# Mutating a minibinder against a Sinomonas Hpt domain-containing protein

Target sequence, possibly a single domain of the protein: MTGVLPIIELGRLEALARDLDSWDDVLDFAGKFLQLLPARLGAITAALQKDDQEAAHIALVSLAASSGAVGALQLEHDARLADQEVRAGRMGEARGWSPGLRDDAVKLKAALEALLRPF

Starting minibinder, 64 residues: MSKKKKKKKKKREIIRLFLDLFFKEDIEETLKEFSKEQIEQLIEFLEELKDEEAIALINRLVNR

This is the structural model for those sequences.
């Protein structure tokens, strides 16, 4: 197993911009993604603490899908692994993923903000 | 309009559905606003992305 995934895969953002015919739209969606990320991680942690399997599953699948769309491959990968624990009913193991998801988000925020800064 | 341009316009509309659904906090409530045709188009796009878990979630929420 290799743990080397890019924090951001720019090819995903470029493909999205081509499909939407607008870099401005992509940058707006990426900014909104970052803005919502703390609340999403909070909702995941809260669902896991309550052993709310369904809420955790919905939140993790949604996080994985949105992360993949913006090229946040490490976050997507880790969200899917956490969701595998949720689907199996291993809620204690799933809770163990919360610190790693937060660490992924910190790294992603730094990388994406550096990309969004004007030159 | 060429076949490539028409296909690209359809894909852009489907991508908008994906973004409307997965970049909002209330996925269940948003999904209720989609027509059957829009859901089918969204699933087609998710199949292209190979996001089997998102497809399964949508199918489960639609069938509630």
């Amino acid at each position: 197993m290799t743990g080397v995934l890019p924090i951001i895969e720019l090819g995903r953002l470029e493909a999205l911009a081509r499909d939407l015919d607008s870099w401005d739209d992509v940058l707006d969606f990426a900014g909104k993604f970052l803005q919502l990320l703390p609340a999403r991680l909070g909702a995941i942690t809260a669902a896991l603490q309550k052993d709310d399997q369904e809420a955790a599953h919905i939140a993790l699948v949604s996080l994985a899908a949105s992360s993949g769309a913006v090229g946040a491959l490490q976050l997507e990968h880790d969200a899917r692994l956490a969701d595998q624990e949720v689907r199996a009913g291993r809620m204690g193991e799933a809770r163990g993923w919360s610190p790693g998801l937060r660490d992924d988000a910190v790294k992603l925020k730094a990388a994406l903000e550096a990309l969004l800064r004007p030159f | 309009m060429s076949k490539k341009k028409k296909k690209k316009k359809k894909k852009r509309e489907i991508i908008r559905l994906f973004l409307d659904l997965f970049f909002k906090e209330d996925i269940e409530e948003t999904l209720k606003e989609f027509s059957k045709e829009q859901i089918e188009q969204l699933i087609e796009f998710l199949e292209e992305l190979k996001d089997e878990e998102a497809i399964a979630l949508i199918n489960r929420l639609v069938n509630r």

The site on this Hpt domain-containing protein was mostly helical. The binder's first helix ran from the target's Asp19, Leu20 and Asp25, across Phe29 and Ala69, to Leu36 and Arg40. Its last helix and flanking loops met the target's Ile58 and Val61 and the charged Glu54, Arg80 and Arg87.

All structures and binding effects here were computed, not measured. Each candidate was made from, and compared with, the working design, meaning the best one so far.

## Asp51 to Gln, Arg60 to Glu

Glutamine in place of Asp51 and glutamate in place of Arg60 were predicted to be harmless together, but no improvement. Gln51 traded a salt bridge to the target's Arg80 for hydrogen bonds to Arg80 and Glu76, plus contact with Ala65. Position 60 let go of the target's Glu54 and His57. Gains may have offset losses, or these contacts mattered little. The starting design stayed.

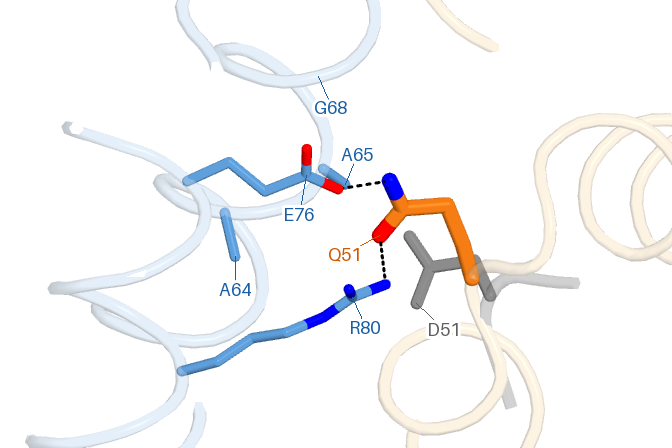
Glutamine (orange) in place of binder Asp51 (gray), with target residues including Ala65, Glu76 and Arg80 in blue. The close-ups each come from a single predicted structure, whose polar contacts are dashed; some don't hold up in repeat predictions, and the text doesn't count them.

## Phe18 to Met, Phe23 to His, Glu25 to Ala, Leu57 to Phe

With methionine in place of Phe18, histidine in place of Phe23, alanine in place of Glu25 and phenylalanine in place of Leu57, this candidate underperformed badly in silico. It could not be placed reliably on the target. The original residues had covered much of the target's nonpolar surface, including Phe29, Leu36, Val61 and Ala69, so perhaps too much packing changed at once.

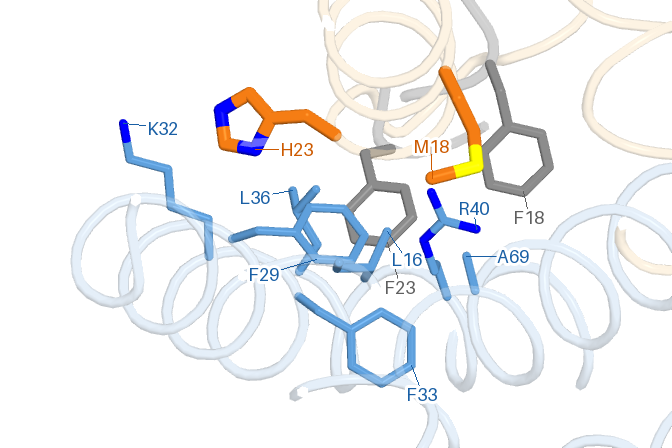
Histidine in place of Phe23 and methionine in place of Phe18, with the target's Phe29, Phe33 and Ala69.

## Lys8 to Ile, Ile15 to Leu, Phe23 to Asp, Leu49 to Met

Isoleucine in place of Lys8, leucine in place of Ile15, aspartate in place of Phe23 and methionine in place of Leu49 were jointly predicted to be helpful. This became the working design.

Ile8 exchanged a hydrogen bond to the target's Arg18 backbone for contact with Leu20, while Leu15 kept the target's Leu20 and swapped Asp19 for Leu16 and Phe29. Asp23 gave up the target's Phe29 and Phe33 patch to touch Leu36 and pair with the positive Arg40. Met49 reached the target's Gly68 and Ala69, where leucine had made no lasting contact. Both nonpolar packing and charge pairing may have contributed.

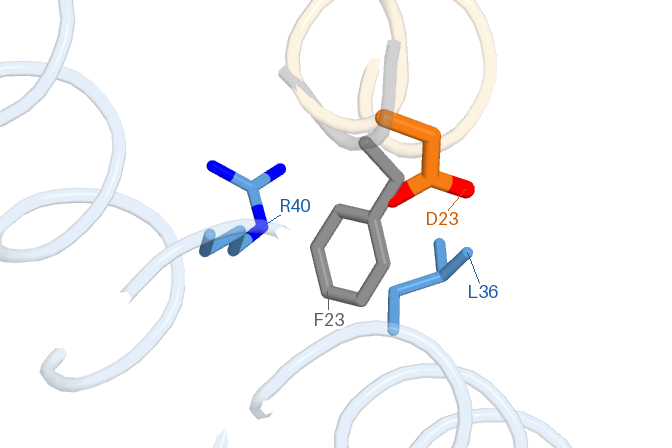
Aspartate in place of Phe23 beside the target's Leu36 and Arg40, with the old binder overlaid on the new pose.

## Lys11 to Tyr

With tyrosine in place of Lys11, the candidate was predicted to bind more weakly. The ring still touched the target's Asp19 and Leu20 and added Leu16, but a neutral side chain could not keep the salt bridge to Asp19. Charge seemed to be worth more here than extra packing.

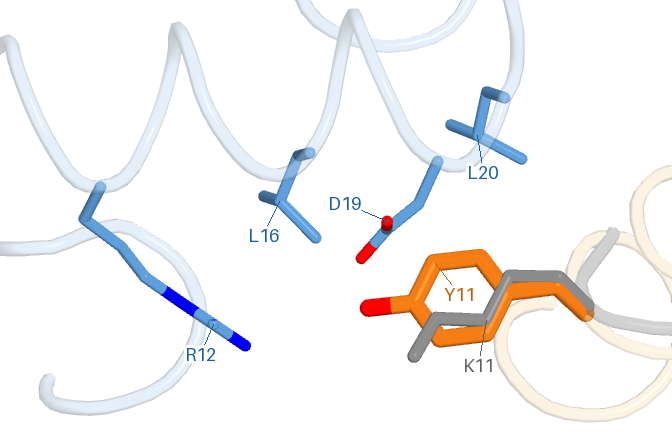
Tyrosine in place of Lys11, with the target's Leu16, Asp19 and Leu20.

## Arg12 to Tyr, Arg64 to Asn

Tyrosine in place of the binder's Arg12 and asparagine in place of Arg64 were predicted to be very harmful. The arginines had paired with the target's Asp25 and Glu54, respectively, and without them no dependable complex emerged. Lost charge pairing was a plausible cause.

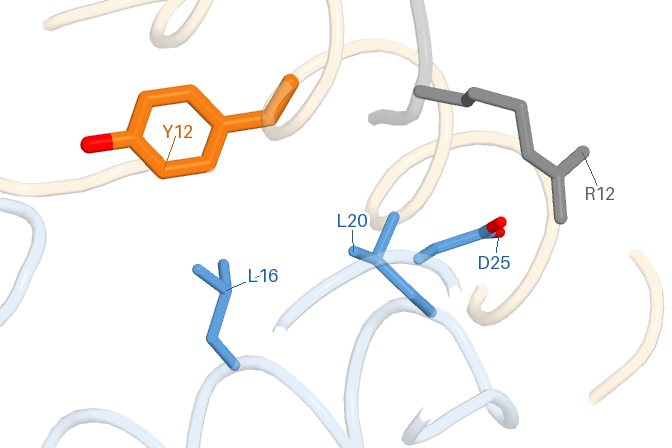
Tyrosine in place of binder Arg12, overlaid on the earlier pose with the target's Leu16, Leu20 and Asp25.

## Ile8 to Tyr, Arg60 to Ile

A candidate with tyrosine in place of Ile8 and isoleucine in place of Arg60 was predicted to bind far more weakly. Neither new residue held on to the target, leaving its Leu20 and Glu54 without those partners. The binder shifted, also separating its Arg12 from the target's Asp25 and its Leu15 from the target's Phe29. Since losing Arg60 had been tolerated earlier, tyrosine was the likelier cause.

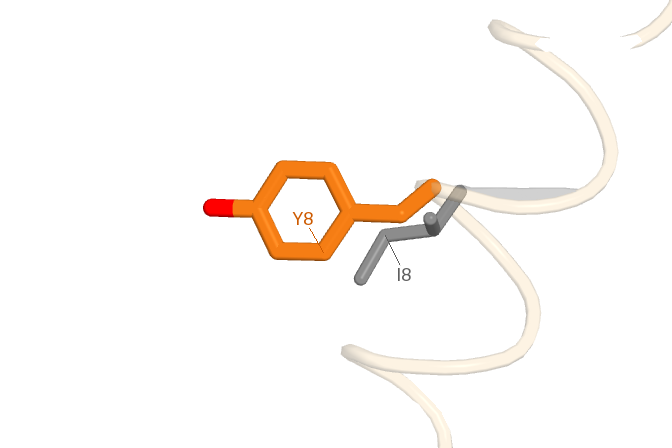
Tyrosine in place of Ile8, with the old binder overlaid on the new pose and no target residue near enough to draw.

## Ile8 to Leu, Lys11 to Glu, Phe18 to Met, Phe22 to Met

Combining leucine in place of Ile8, glutamate in place of Lys11 and methionine in place of both Phe18 and Phe22 underperformed severely in silico. The binding geometry was too uncertain to interpret. Possible causes included reversed charge beside the target's Asp19 and the loss of rings that had covered its Phe29, Ser62 and Ala65.

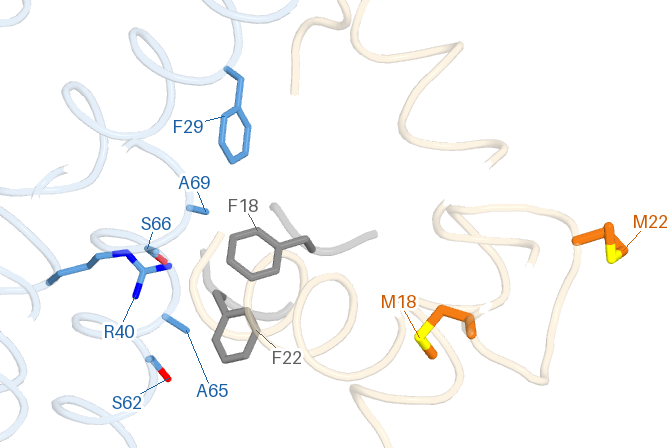
Methionines in place of Phe22 and Phe18, overlaid on the earlier pose with the target's Phe29, Ser62 and Ala65.

## Ile8 to Trp, Leu15 to Met, Ile27 to Val, Asp51 to Leu

Tryptophan in place of Ile8, methionine in place of Leu15, valine in place of Ile27 and leucine in place of Asp51 were predicted to be strongly harmful. Met15 and Val27 kept their predecessors' partners, and Trp8 added the target's Asp21 and Asp19 backbone. Leu51, however, could not pair with the target's Arg80, and salt bridges to its Arg40 and Arg87 also disappeared. The added contacts apparently did not compensate.

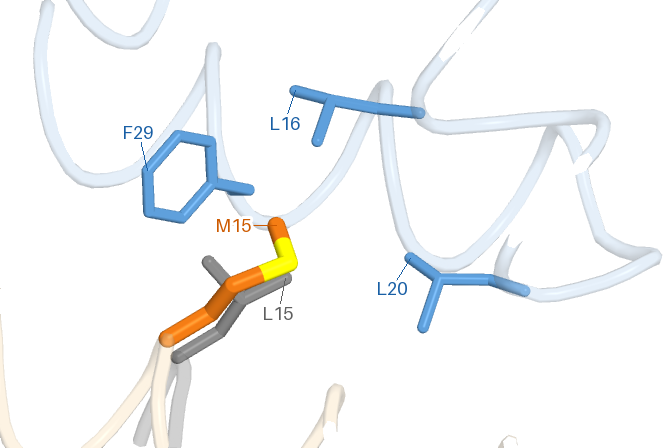
Methionine in place of Leu15, with the target's Leu16, Leu20 and Phe29.

## Phe34 to Met

Methionine in place of Phe34 was predicted to be neutral and was not kept. Neither residue at this loop position made steady contact with the target. The binder's Asp23 lost its salt bridge to the target's Arg40, suggesting that this pair alone was not decisive.

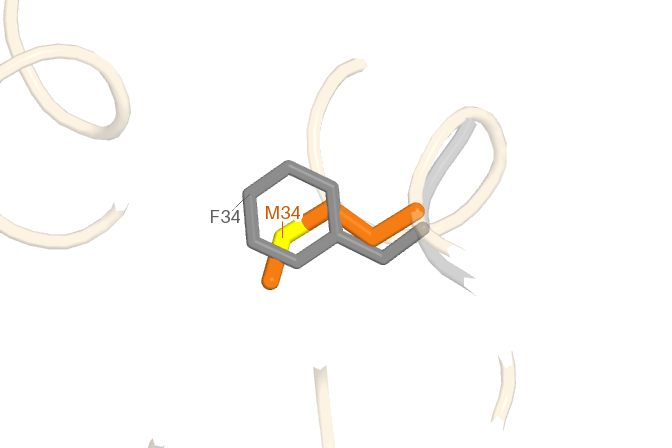
Methionine in place of Phe34, with no target residue near enough to draw.

## Lys11 to Glu, Arg60 to Asn

With glutamate in place of Lys11 and asparagine in place of Arg60, the candidate underperformed in silico. Glu11 put a negative charge beside the target's Asp19, turning attraction into likely repulsion, and Asn60 lost the target's Glu54. Like the tyrosine result, this pointed to a preference for positive charge at position 11.

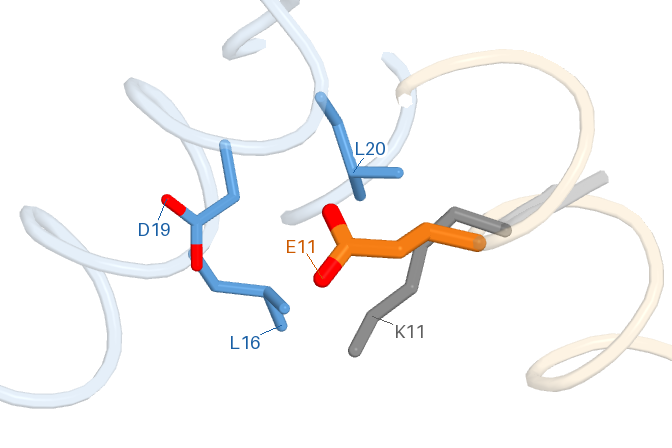
Glutamate in place of Lys11, with the target's Leu16, Asp19 and Leu20.

## Ile27 to Pro

Proline in place of Ile27 was predicted to be helpful and joined the working design. Both residues rested against the target's Ile58, so contacts did not explain the gain. Proline restricts the backbone and may have steadied the beginning of the binder's second helix.

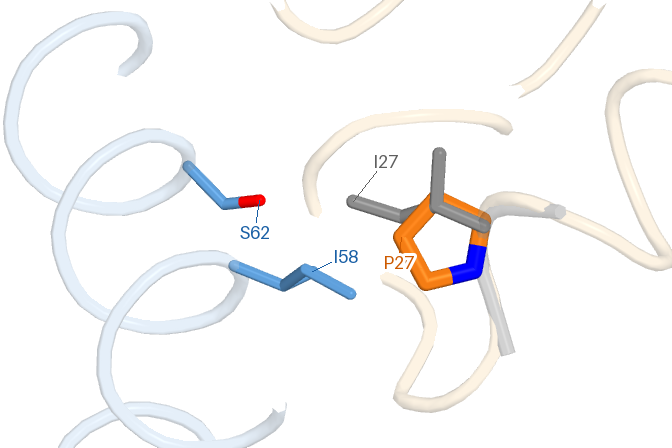
Proline in place of Ile27, with the target's Ile58 and Ser62.

## Arg12 to Ala, Met49 to Phe, Asp51 to Glu, Arg64 to Thr

This candidate had alanine in place of Arg12, phenylalanine in place of Met49, glutamate in place of Asp51 and threonine in place of Arg64, and was predicted to bind much more weakly. No trustworthy arrangement was found, as when both arginines were replaced before. That again implicated their bridges to the target's Asp25 and Glu54, although larger side chains near its Ala69 and Arg80 could also have hurt.

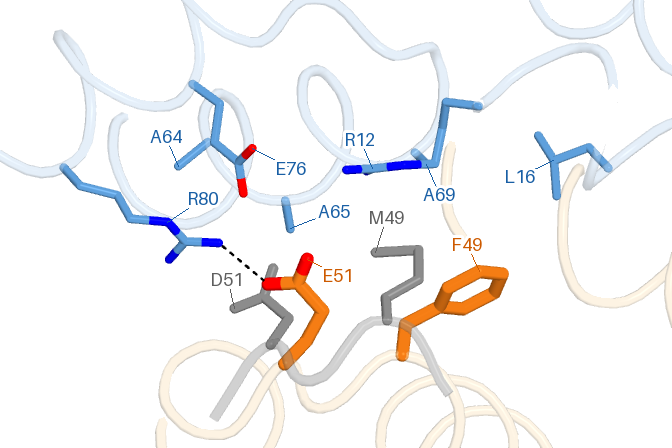
Glutamate in place of Asp51 and phenylalanine in place of Met49, with the target's Ala65, Ala69 and Arg80.

## Phe18 to Met, Leu19 to Thr

With methionine in place of Phe18 and threonine in place of Leu19, the candidate outperformed the working design in silico and replaced it. Met18 kept the target's Phe29 but left Ala65, Ser66 and Ala69, while Thr19 kept the target's Lys32 and left Phe29. The binder's Phe45 now reached the target's Ala69.

Slimmer side chains may have let the helices settle differently, though neither mutation was tested alone. Met18 had also appeared in two rejected candidates, which made its companions there more suspect.

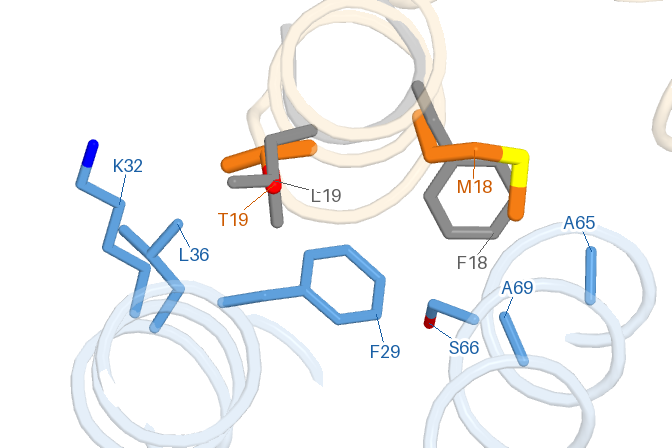
Methionine in place of Phe18 and threonine in place of Leu19, with the target's Phe29, Lys32 and Ala69.

## Arg12 to Lys

Lysine in place of the binder's Arg12 was predicted to be harmless, with no gain, so arginine stayed. Lysine preserved the salt bridge to the target's Asp25 and added contact with Leu20. Either positive side chain seemed to serve.

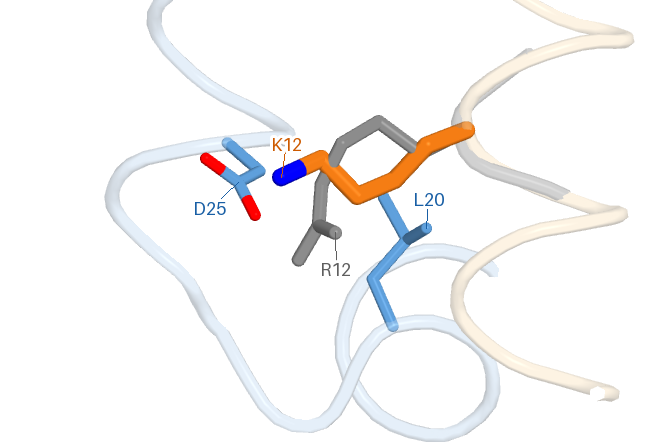
Lysine in place of binder Arg12, with the target's Leu20 and Asp25.

## Ile8 to Phe, Arg12 to Lys, Phe45 to Trp, Leu61 to Met

Phenylalanine in place of Ile8, lysine in place of Arg12, tryptophan in place of Phe45 and methionine in place of Leu61 together underperformed by a wide margin in silico. Contacts offered little explanation. On the target, Phe8 added Asp19 and Asp21, Lys12 still paired with Asp25, Trp45 kept Ala69, and Met61 lost only a glancing touch on Ile58. Lysine had been tolerated alone, so the bulkier rings were reasonable suspects.

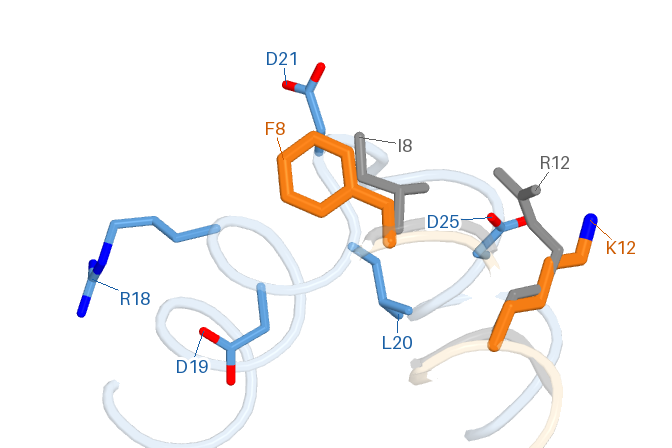
Phenylalanine in place of Ile8 and lysine in place of binder Arg12, with the target's Asp19, Leu20, Asp21 and Asp25.

## Phe22 to Arg

Arginine in place of Phe22 was predicted to be highly harmful. The backbone hydrogen bond to the target's Arg40 survived, but the side chain left the target's Ser62 and Ala65 for Phe29, Phe33 and Ser66. The binder's neighboring Asp23 lost its bonds to the target's Arg40 and Ser66. A positive charge was probably a poor fit in this largely nonpolar spot near another arginine.

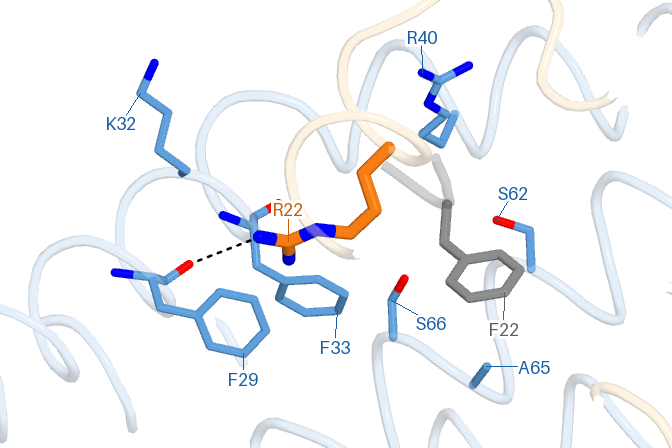
Arginine in place of Phe22, with the target's Phe29, Phe33, Arg40 and Ser66.

## Ile8 to Lys, Leu15 to Ile

Lysine in place of Ile8 and isoleucine in place of Leu15 restored two starting residues, and the candidate was predicted to bind more weakly. They still touched the target's Leu20 and Phe29, respectively, but the binder's Met18 lost the target's Phe29, and its Phe45 lost the target's Ala69. Side-chain shape here may have influenced how the rest of the binder sat.

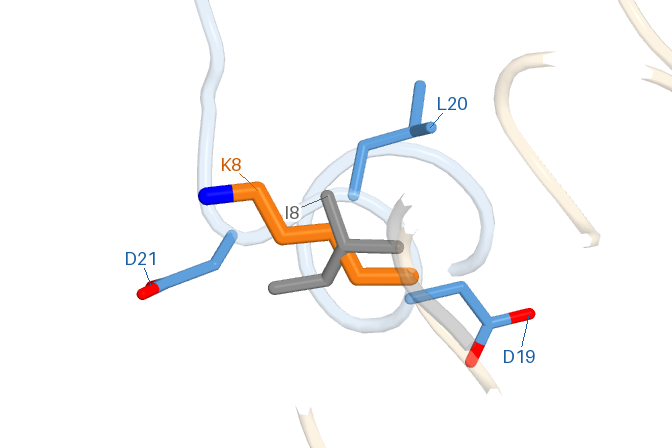
Lysine in place of Ile8, with the target's Asp19, Leu20 and Asp21.

## The final design and what the predictions favored

The best design came from the Met18 and Thr19 candidate: MSKKKKKIKKKREILRLMTDLFDKEDPEETLKEFSKEQIEQLIEFLEEMKDEEAIALINRLVNR

It carried Ile8, Leu15, Met18, Thr19, Asp23, Pro27 and Met49. Its interface was modeled with confidence, and it was predicted to bind far more tightly than the starting design.

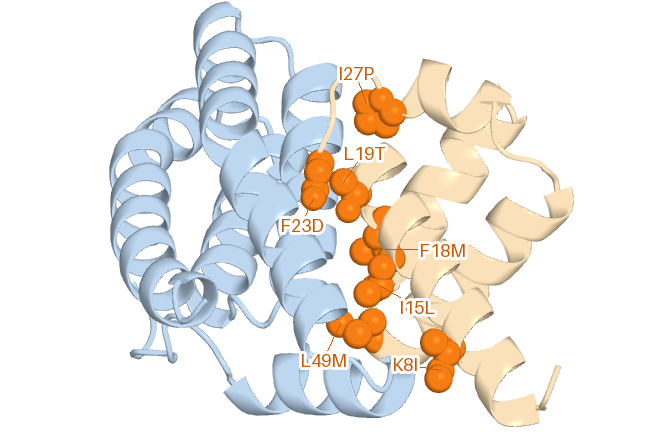
The final complex, with the target pale blue, the binder pale orange and side chains that differ from the start as orange spheres.

The predictions favored positive side chains at binder positions 11 and 12, facing the target's Asp19 and Asp25. They also favored aliphatic Ile8, Leu15 and Met18 over the target's Leu20 and Phe29, phenylalanine at 22 against its Ser62 and Ala65, and proline at 27 beside its Ile58.

Evidence for the other positions came from combined mutations. The favored design set Thr19 against the target's Lys32, Phe45 and Met49 against its Ala69, and Leu57 against its Ile58 and Val61. Acidic Asp23 and Asp51, with the untested Glu53, faced the target's Arg40, Arg80 and Arg87. Arg60 and Arg64 met its Glu54, though Arg60 appeared replaceable in one combination.

The predictions argued against removing the positive charge at 11, putting arginine at 22, or neutralizing 12 and 64 together. Every candidate with an aromatic residue at 8 also fared much worse, though each carried other mutations. Matching charge and shape appeared to matter more than adding contacts.